# Substitutions in a nanobody against a DUF3301 domain-containing protein

The target was a DUF3301 domain-containing protein.

Target sequence: MTWLMILLMLAAPAIAYWSAGRAAAELAVHHGRRACYHAGVQWLDQSVHLVKVRLRRSESGWLGWERHFRFEYSSGGEDRRAGLVIMHGRALAGLVGPMPEEASVH

Starting nanobody sequence: EVQLVESGGGLVQPGGSLTLSCAASGFTFSIAQMAWYRQAPGKKRELVAGITFLGSTKYMDSVKGRFTISRDNAKNSVYLQMNSLRAEDTAVYYCAAMLHTERNGTYWGQGTLVTVSS

Every structure and effect described here was predicted by computation rather than measured.

## CDR2 and CDR1

Trial 1 introduced Thr52Ile in CDR2 (numbered sequentially along the chain), and the variant was predicted to bind worse than the starting design, which remained the current lead. Binder Thr52 had rested against Val96 in a target strand. The variant could not be placed reliably on the target, so its contacts offered no explanation.

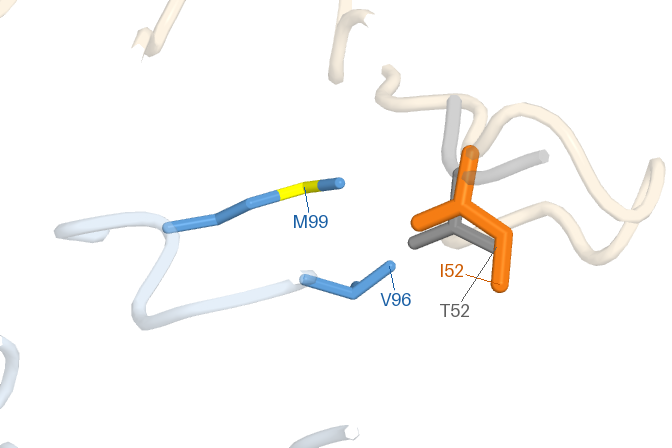
Thr52Ile is shown with target Val96 and Met99, with the old side chain gray, the new one orange and target residues blue. Dashes in these pictures mark polar contacts in a single prediction; the text counts only contacts that most of the models share.

In trial 2, Ile31Lys in CDR1 was predicted to bind better and became the current lead. Isoleucine had only grazed target Ala93 and Gly94, whereas lysine formed a salt bridge with Glu59 in a target loop, the likely source of the gain. Binder Phe53 also gained contact with target Gly94 and Leu95, and binder Thr101 with target Leu92. In exchange, binder Thr28 lost its hydrogen bond to Glu59, and binder Phe53 and Leu54 left target Leu84.

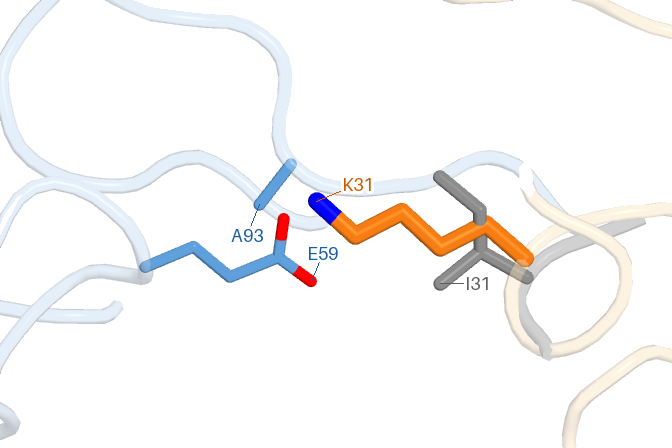
Ile31Lys is shown with target Glu59 and Ala93, with the earlier binder overlaid on the new pose.

## CDR3 and the target helix

Asn104Asp, in trial 3, left predicted binding about the same and was not kept. Asparagine had made marginal contact with target Arg34, while aspartate formed a salt bridge with it and a hydrogen bond to target His38. The cost of stripping water from the charged group may have offset these bonds.

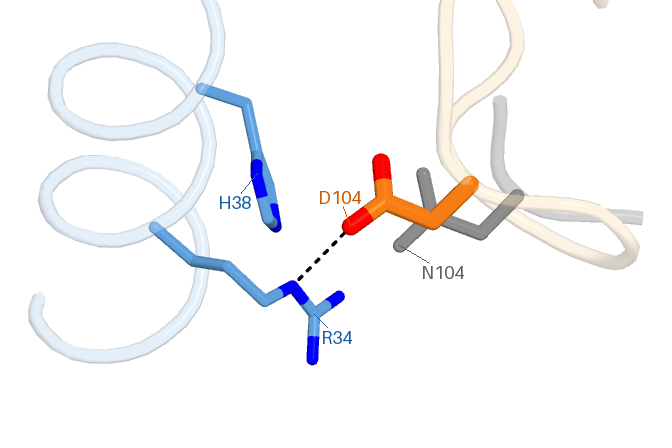
Asn104Asp is shown with target Arg34 and His38.

## CDR1, CDR2 and the target loops

Trial 4 tested Gly50Lys in CDR2, which was predicted to bind far worse. Glycine had lain just within reach of target Met99, and the variant had no dependable binding pose. A long, charged side chain may not have fitted the space left by glycine.

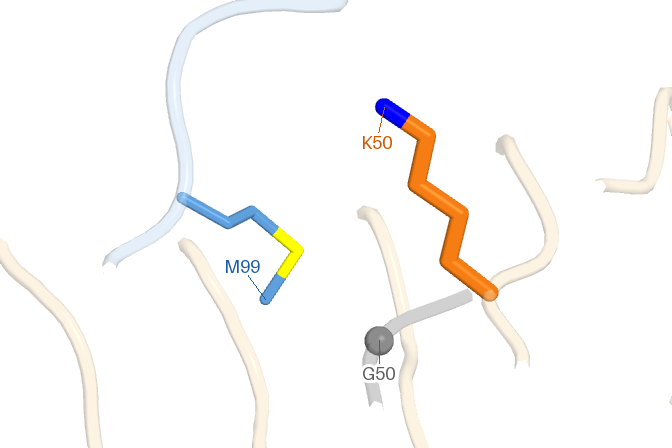
Gly50Lys appears beside target Met99.

With Gln33Leu in CDR1, the trial 5 variant was predicted to bind far worse. Glutamine had hydrogen-bonded to the backbone of target Gly97 and lain against target Met99. The variant's placement was uncertain, but a leucine side chain cannot form that bond, which suggested a cause.

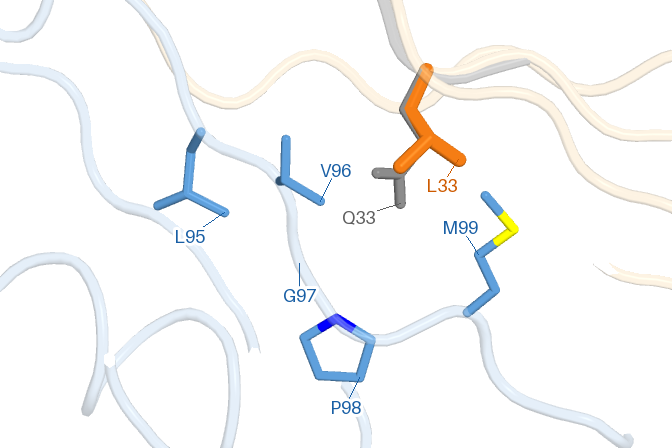
Gln33Leu is overlaid on the earlier design's pose, beside target Leu95 through Met99.

Lys31Val, in trial 6, was predicted to bind worse, so lysine stayed. Valine gave up the salt bridge to target Glu59 and only brushed target Ala93. Like the original isoleucine, it is branched and uncharged, supporting the inference that this position benefited from a long, positive side chain.

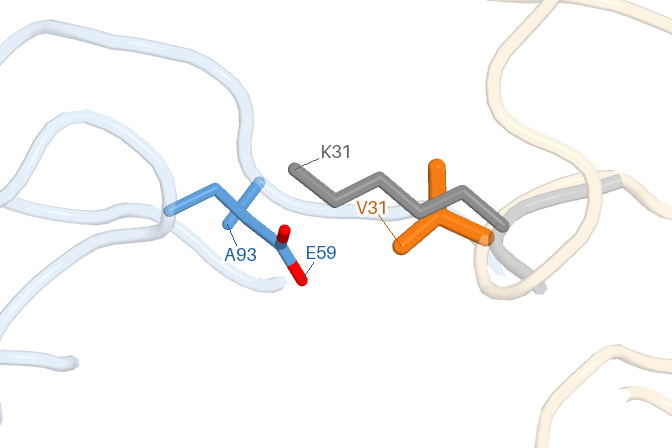
Lys31Val is shown with target Glu59 and Ala93.

In trial 7, Lys58Gln in CDR2 made no appreciable difference to predicted binding and was set aside. Lysine had paired with target Glu101 but also sat near the like charge of target Arg81. Glutamine exchanged both for contact with target Met99, while binder Lys44 lost a salt bridge to target Glu102. The gains and losses plausibly cancelled.

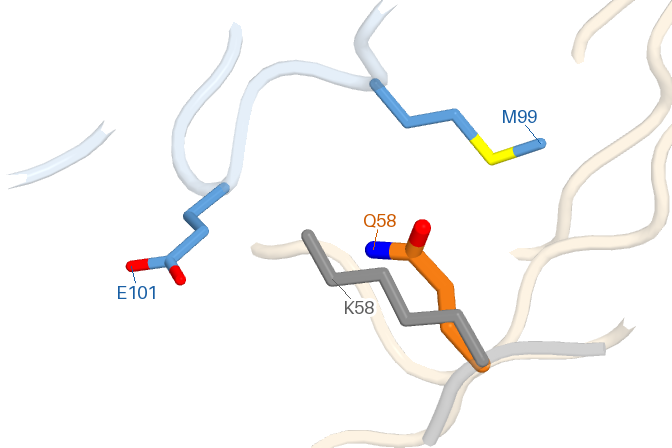
Lys58Gln appears with target Met99 and Glu101.

## The helix around target Arg34

Trial 8 introduced Asn104Phe in CDR3, and this variant, predicted to bind better, became the current lead. Where asparagine had scarcely reached target Arg34, the ring lay across Arg34, Ala35 and His38. Binder Thr106 also gained hydrogen bonds to target His38, one through its backbone. Compared with aspartate in trial 3, the result suggested that this helix face rewarded broad nonpolar packing more than charge pairing.

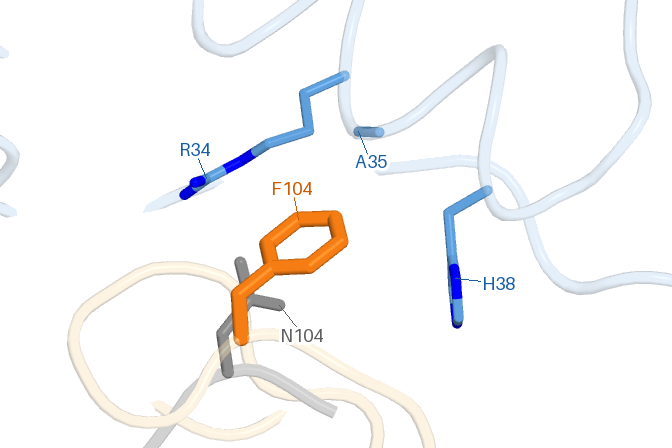
Asn104Phe is shown with target Arg34, Ala35 and His38.

## CDR1 near target Gly97 and Met99

Gln33Ile, in trial 9, was predicted to bind far worse. Isoleucine still touched target Met99 but lost both the backbone hydrogen bond and the packing that glutamine had made with target Gly97. Binder Phe104 also lost contact with target Ala35. Nonpolar contact with Met99 appeared insufficient at this position.

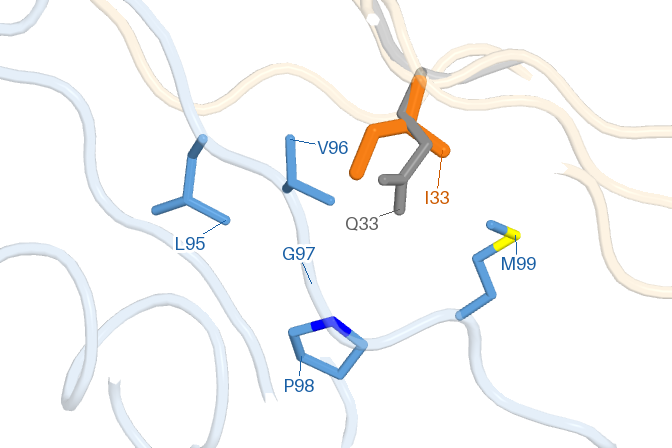
Gln33Ile appears beside target Leu95 through Met99.

Predicted binding was essentially unchanged by Met34Phe in trial 10, and methionine was retained. Both side chains made only glancing contact with target Met99, so this CDR1 position probably contributed little directly.

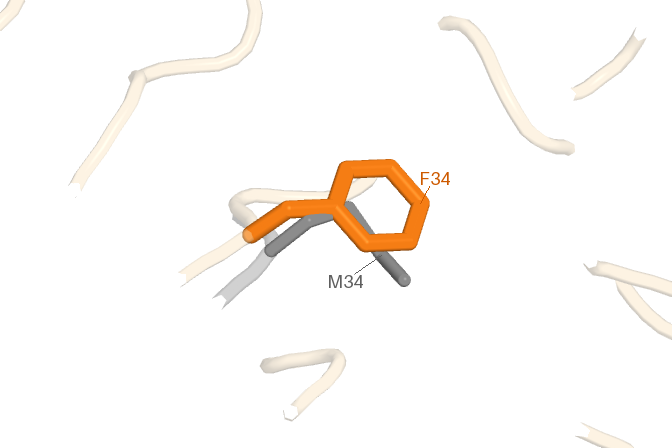
Met34Phe is shown with no target residue near enough to draw.

Trial 11 applied Gln33Leu to the current lead, now carrying Phe104, and the variant was predicted to bind far worse. Leucine preserved the packing against target Gly97 and Met99 but lacked the hydrogen bond to the Gly97 backbone. Because the packing survived, this comparison pointed most directly to the glutamine amide as the important feature. Covering a backbone polar group without giving it a partner is generally costly.

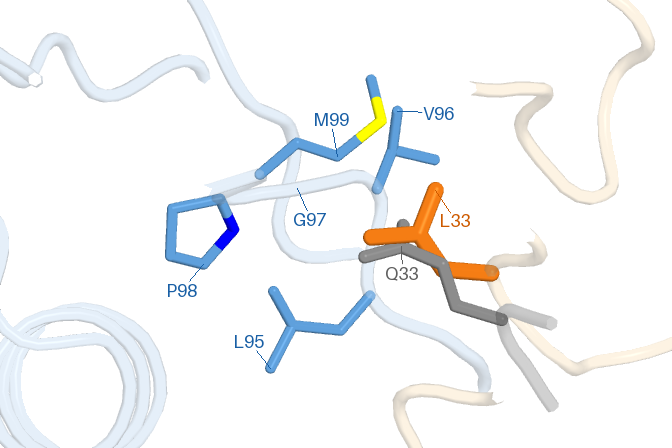
Gln33Leu is shown with target Leu95 through Met99.

## CDR3, CDR2 and the target strands

In trial 12, Thr101Tyr in CDR3 was predicted to bind about as well as the current lead and was not adopted. Tyrosine kept threonine's contact with target Leu92 and also reached target His31, but the added surface brought no evident benefit.

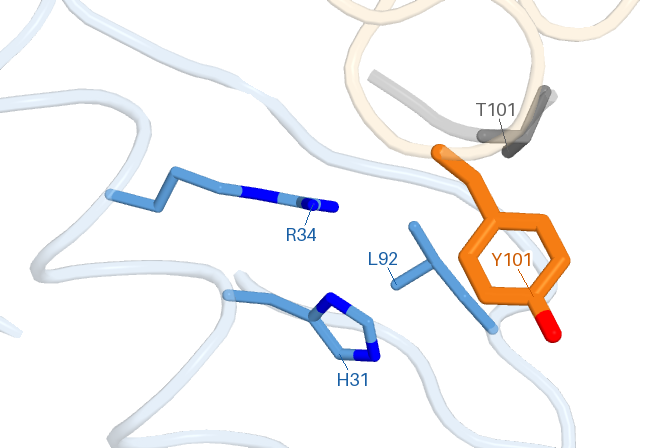
Thr101Tyr appears with target His31, Arg34 and Leu92.

Thr101Arg, in trial 13, was predicted to bind better and was carried forward. Arginine still lay against target Leu92, and it added a salt bridge to target Glu59 and hydrogen bonds to the backbone of target Leu92 and Ala93. Since the bulk of tyrosine had not helped, the gain probably came from the guanidinium group, which can pair with an acid while donating several hydrogen bonds.

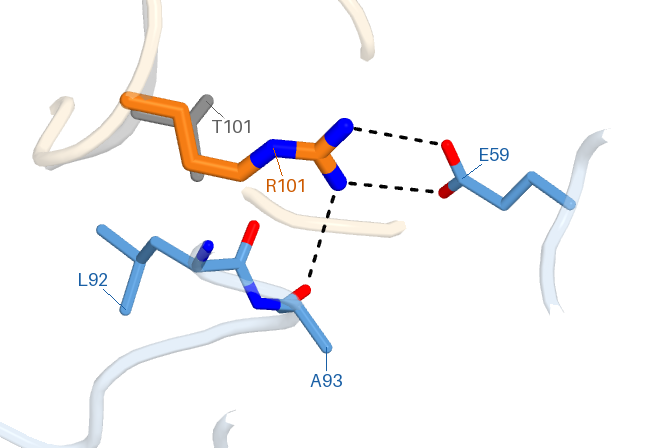
Thr101Arg is shown with target Glu59, Leu92 and Ala93.

The trial 14 substitution, Leu54Tyr in CDR2, gave a variant predicted to bind worse. Leucine had touched both target Ile86 and Val96, whereas tyrosine kept only Val96. Its larger, more polar side chain may have fitted this aliphatic patch less closely.

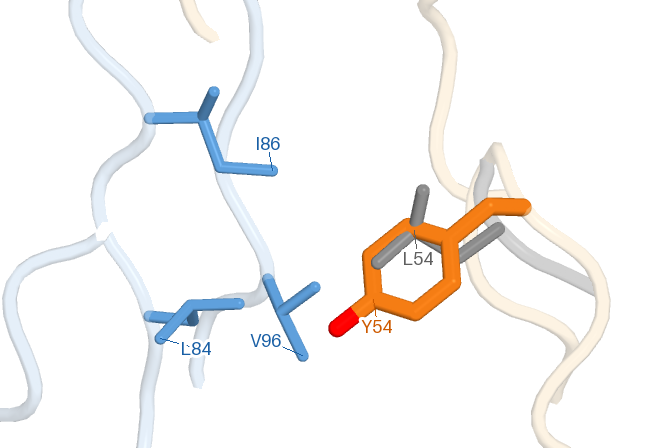
Leu54Tyr appears with target Leu84, Ile86 and Val96.

## CDR3 between the helix and target Glu59

Trial 15 tested Gly105His, which was predicted to bind far worse. Glycine had lightly touched target His38, and histidine found no consistent partner. Although some contacts appeared elsewhere, binder Arg101 lost its salt bridge to target Glu59, its packing against target Leu92 and its hydrogen bond to target Ala93. Glycine may have permitted a loop shape that positioned the arginine.

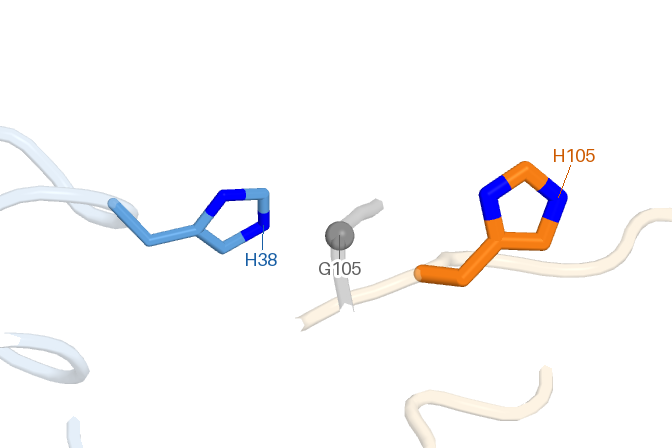
Gly105His is shown beside target His38.

With Arg101Val, in trial 16, the nanobody was predicted to bind worse. Valine maintained contact with target Leu92 but lost the salt bridge to target Glu59 and the backbone hydrogen bonds, while binder Gln33 no longer packed against target Gly97. Threonine, tyrosine and valine had all touched Leu92, so arginine's polar bonds seemed to set it apart.

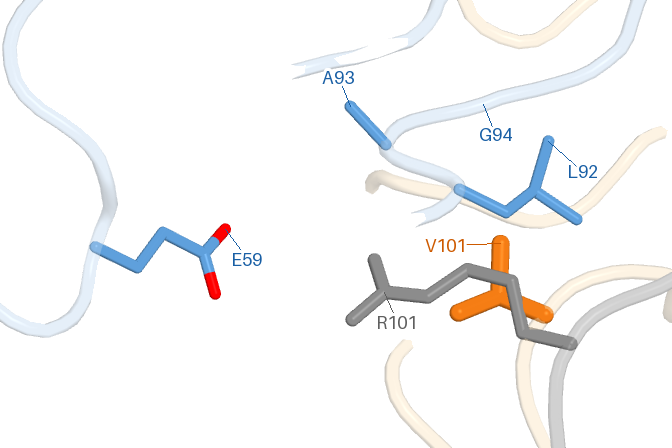
Arg101Val appears with target Glu59, Leu92, Ala93 and Gly94.

Phe104Arg, in trial 17, was predicted to bind far worse. Arginine still lay against target Arg34 but lost the ring's contacts with target Ala35 and His38. It also brought two positive charges together, which probably compounded the loss.

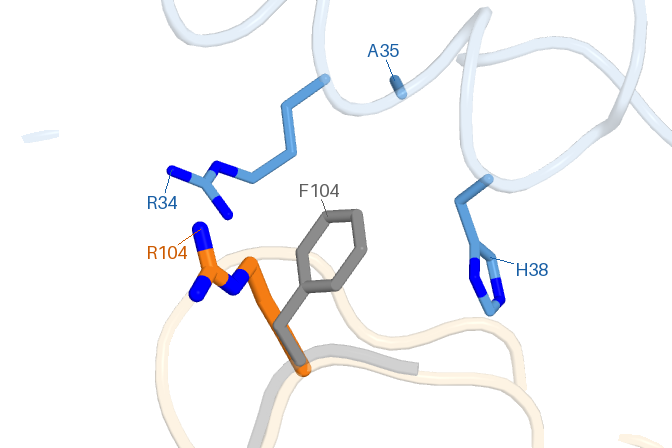
Phe104Arg is shown with target Arg34, Ala35 and His38.

In trial 18, Phe104Asp was predicted to bind far worse, and phenylalanine stayed. As in trial 3, aspartate formed a salt bridge with target Arg34 and a hydrogen bond to target His38. However, the ring's packing was gone, and binder Arg101 and Thr106 each lost a hydrogen bond, to target Ala93 and His38 respectively. Complementary charge apparently could not replace aromatic coverage of the helix.

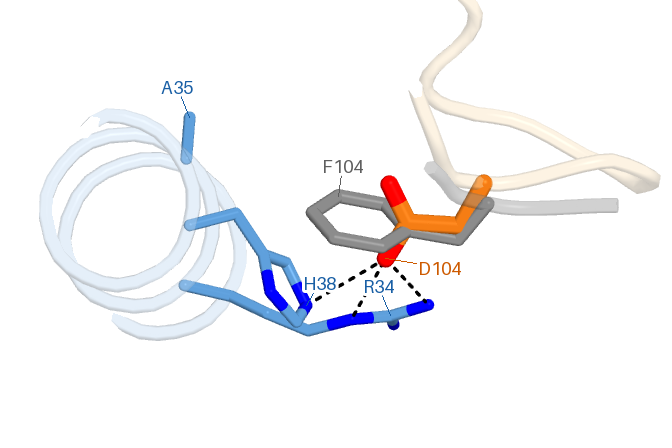
Phe104Asp appears with target Arg34, Ala35 and His38.

## The whole interface

The best design in the series carried Ile31Lys + Thr101Arg + Asn104Phe. It was predicted to bind far better than the starting nanobody, and its interface was modelled with confidence.

Final sequence: EVQLVESGGGLVQPGGSLTLSCAASGFTFSKAQMAWYRQAPGKKRELVAGITFLGSTKYMDSVKGRFTISRDNAKNSVYLQMNSLRAEDTAVYYCAAMLHRERFGTYWGQGTLVTVSS

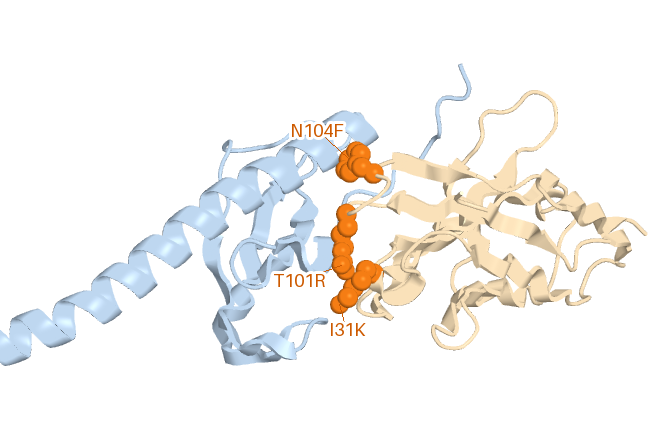
The final complex is shown with the target pale blue, the binder pale orange and side chains that differ from the start as orange spheres.

The predictions favored long, positive side chains at binder positions 31 and 101, near target Glu59. Arg101 held the salt bridge in the final model, whereas the earlier one from Lys31 was no longer evident. They also favored phenylalanine at binder position 104 to cover the helix, and glutamine at 33 to hydrogen-bond to the target backbone at Gly97 and Pro98.

Binder Thr52, Phe53 and Leu54 covered the nonpolar patch around target Val96. Framework residues Tyr37, Lys44, Arg45, Leu47 and Trp108 held the target loop from Pro100 to Ala103, partly through backbone hydrogen bonds, although neither they nor Phe53 were varied.

In the binder, the predictions disfavored aliphatic residues at 31 and 33, either charge in place of the ring at 104, bulky replacements for Gly50 and Gly105, and the larger side chains tried at 52 and 54. Added contacts alone were not enough, and the favored side chains were those that suited both the shape and the polarity of the target surface they faced.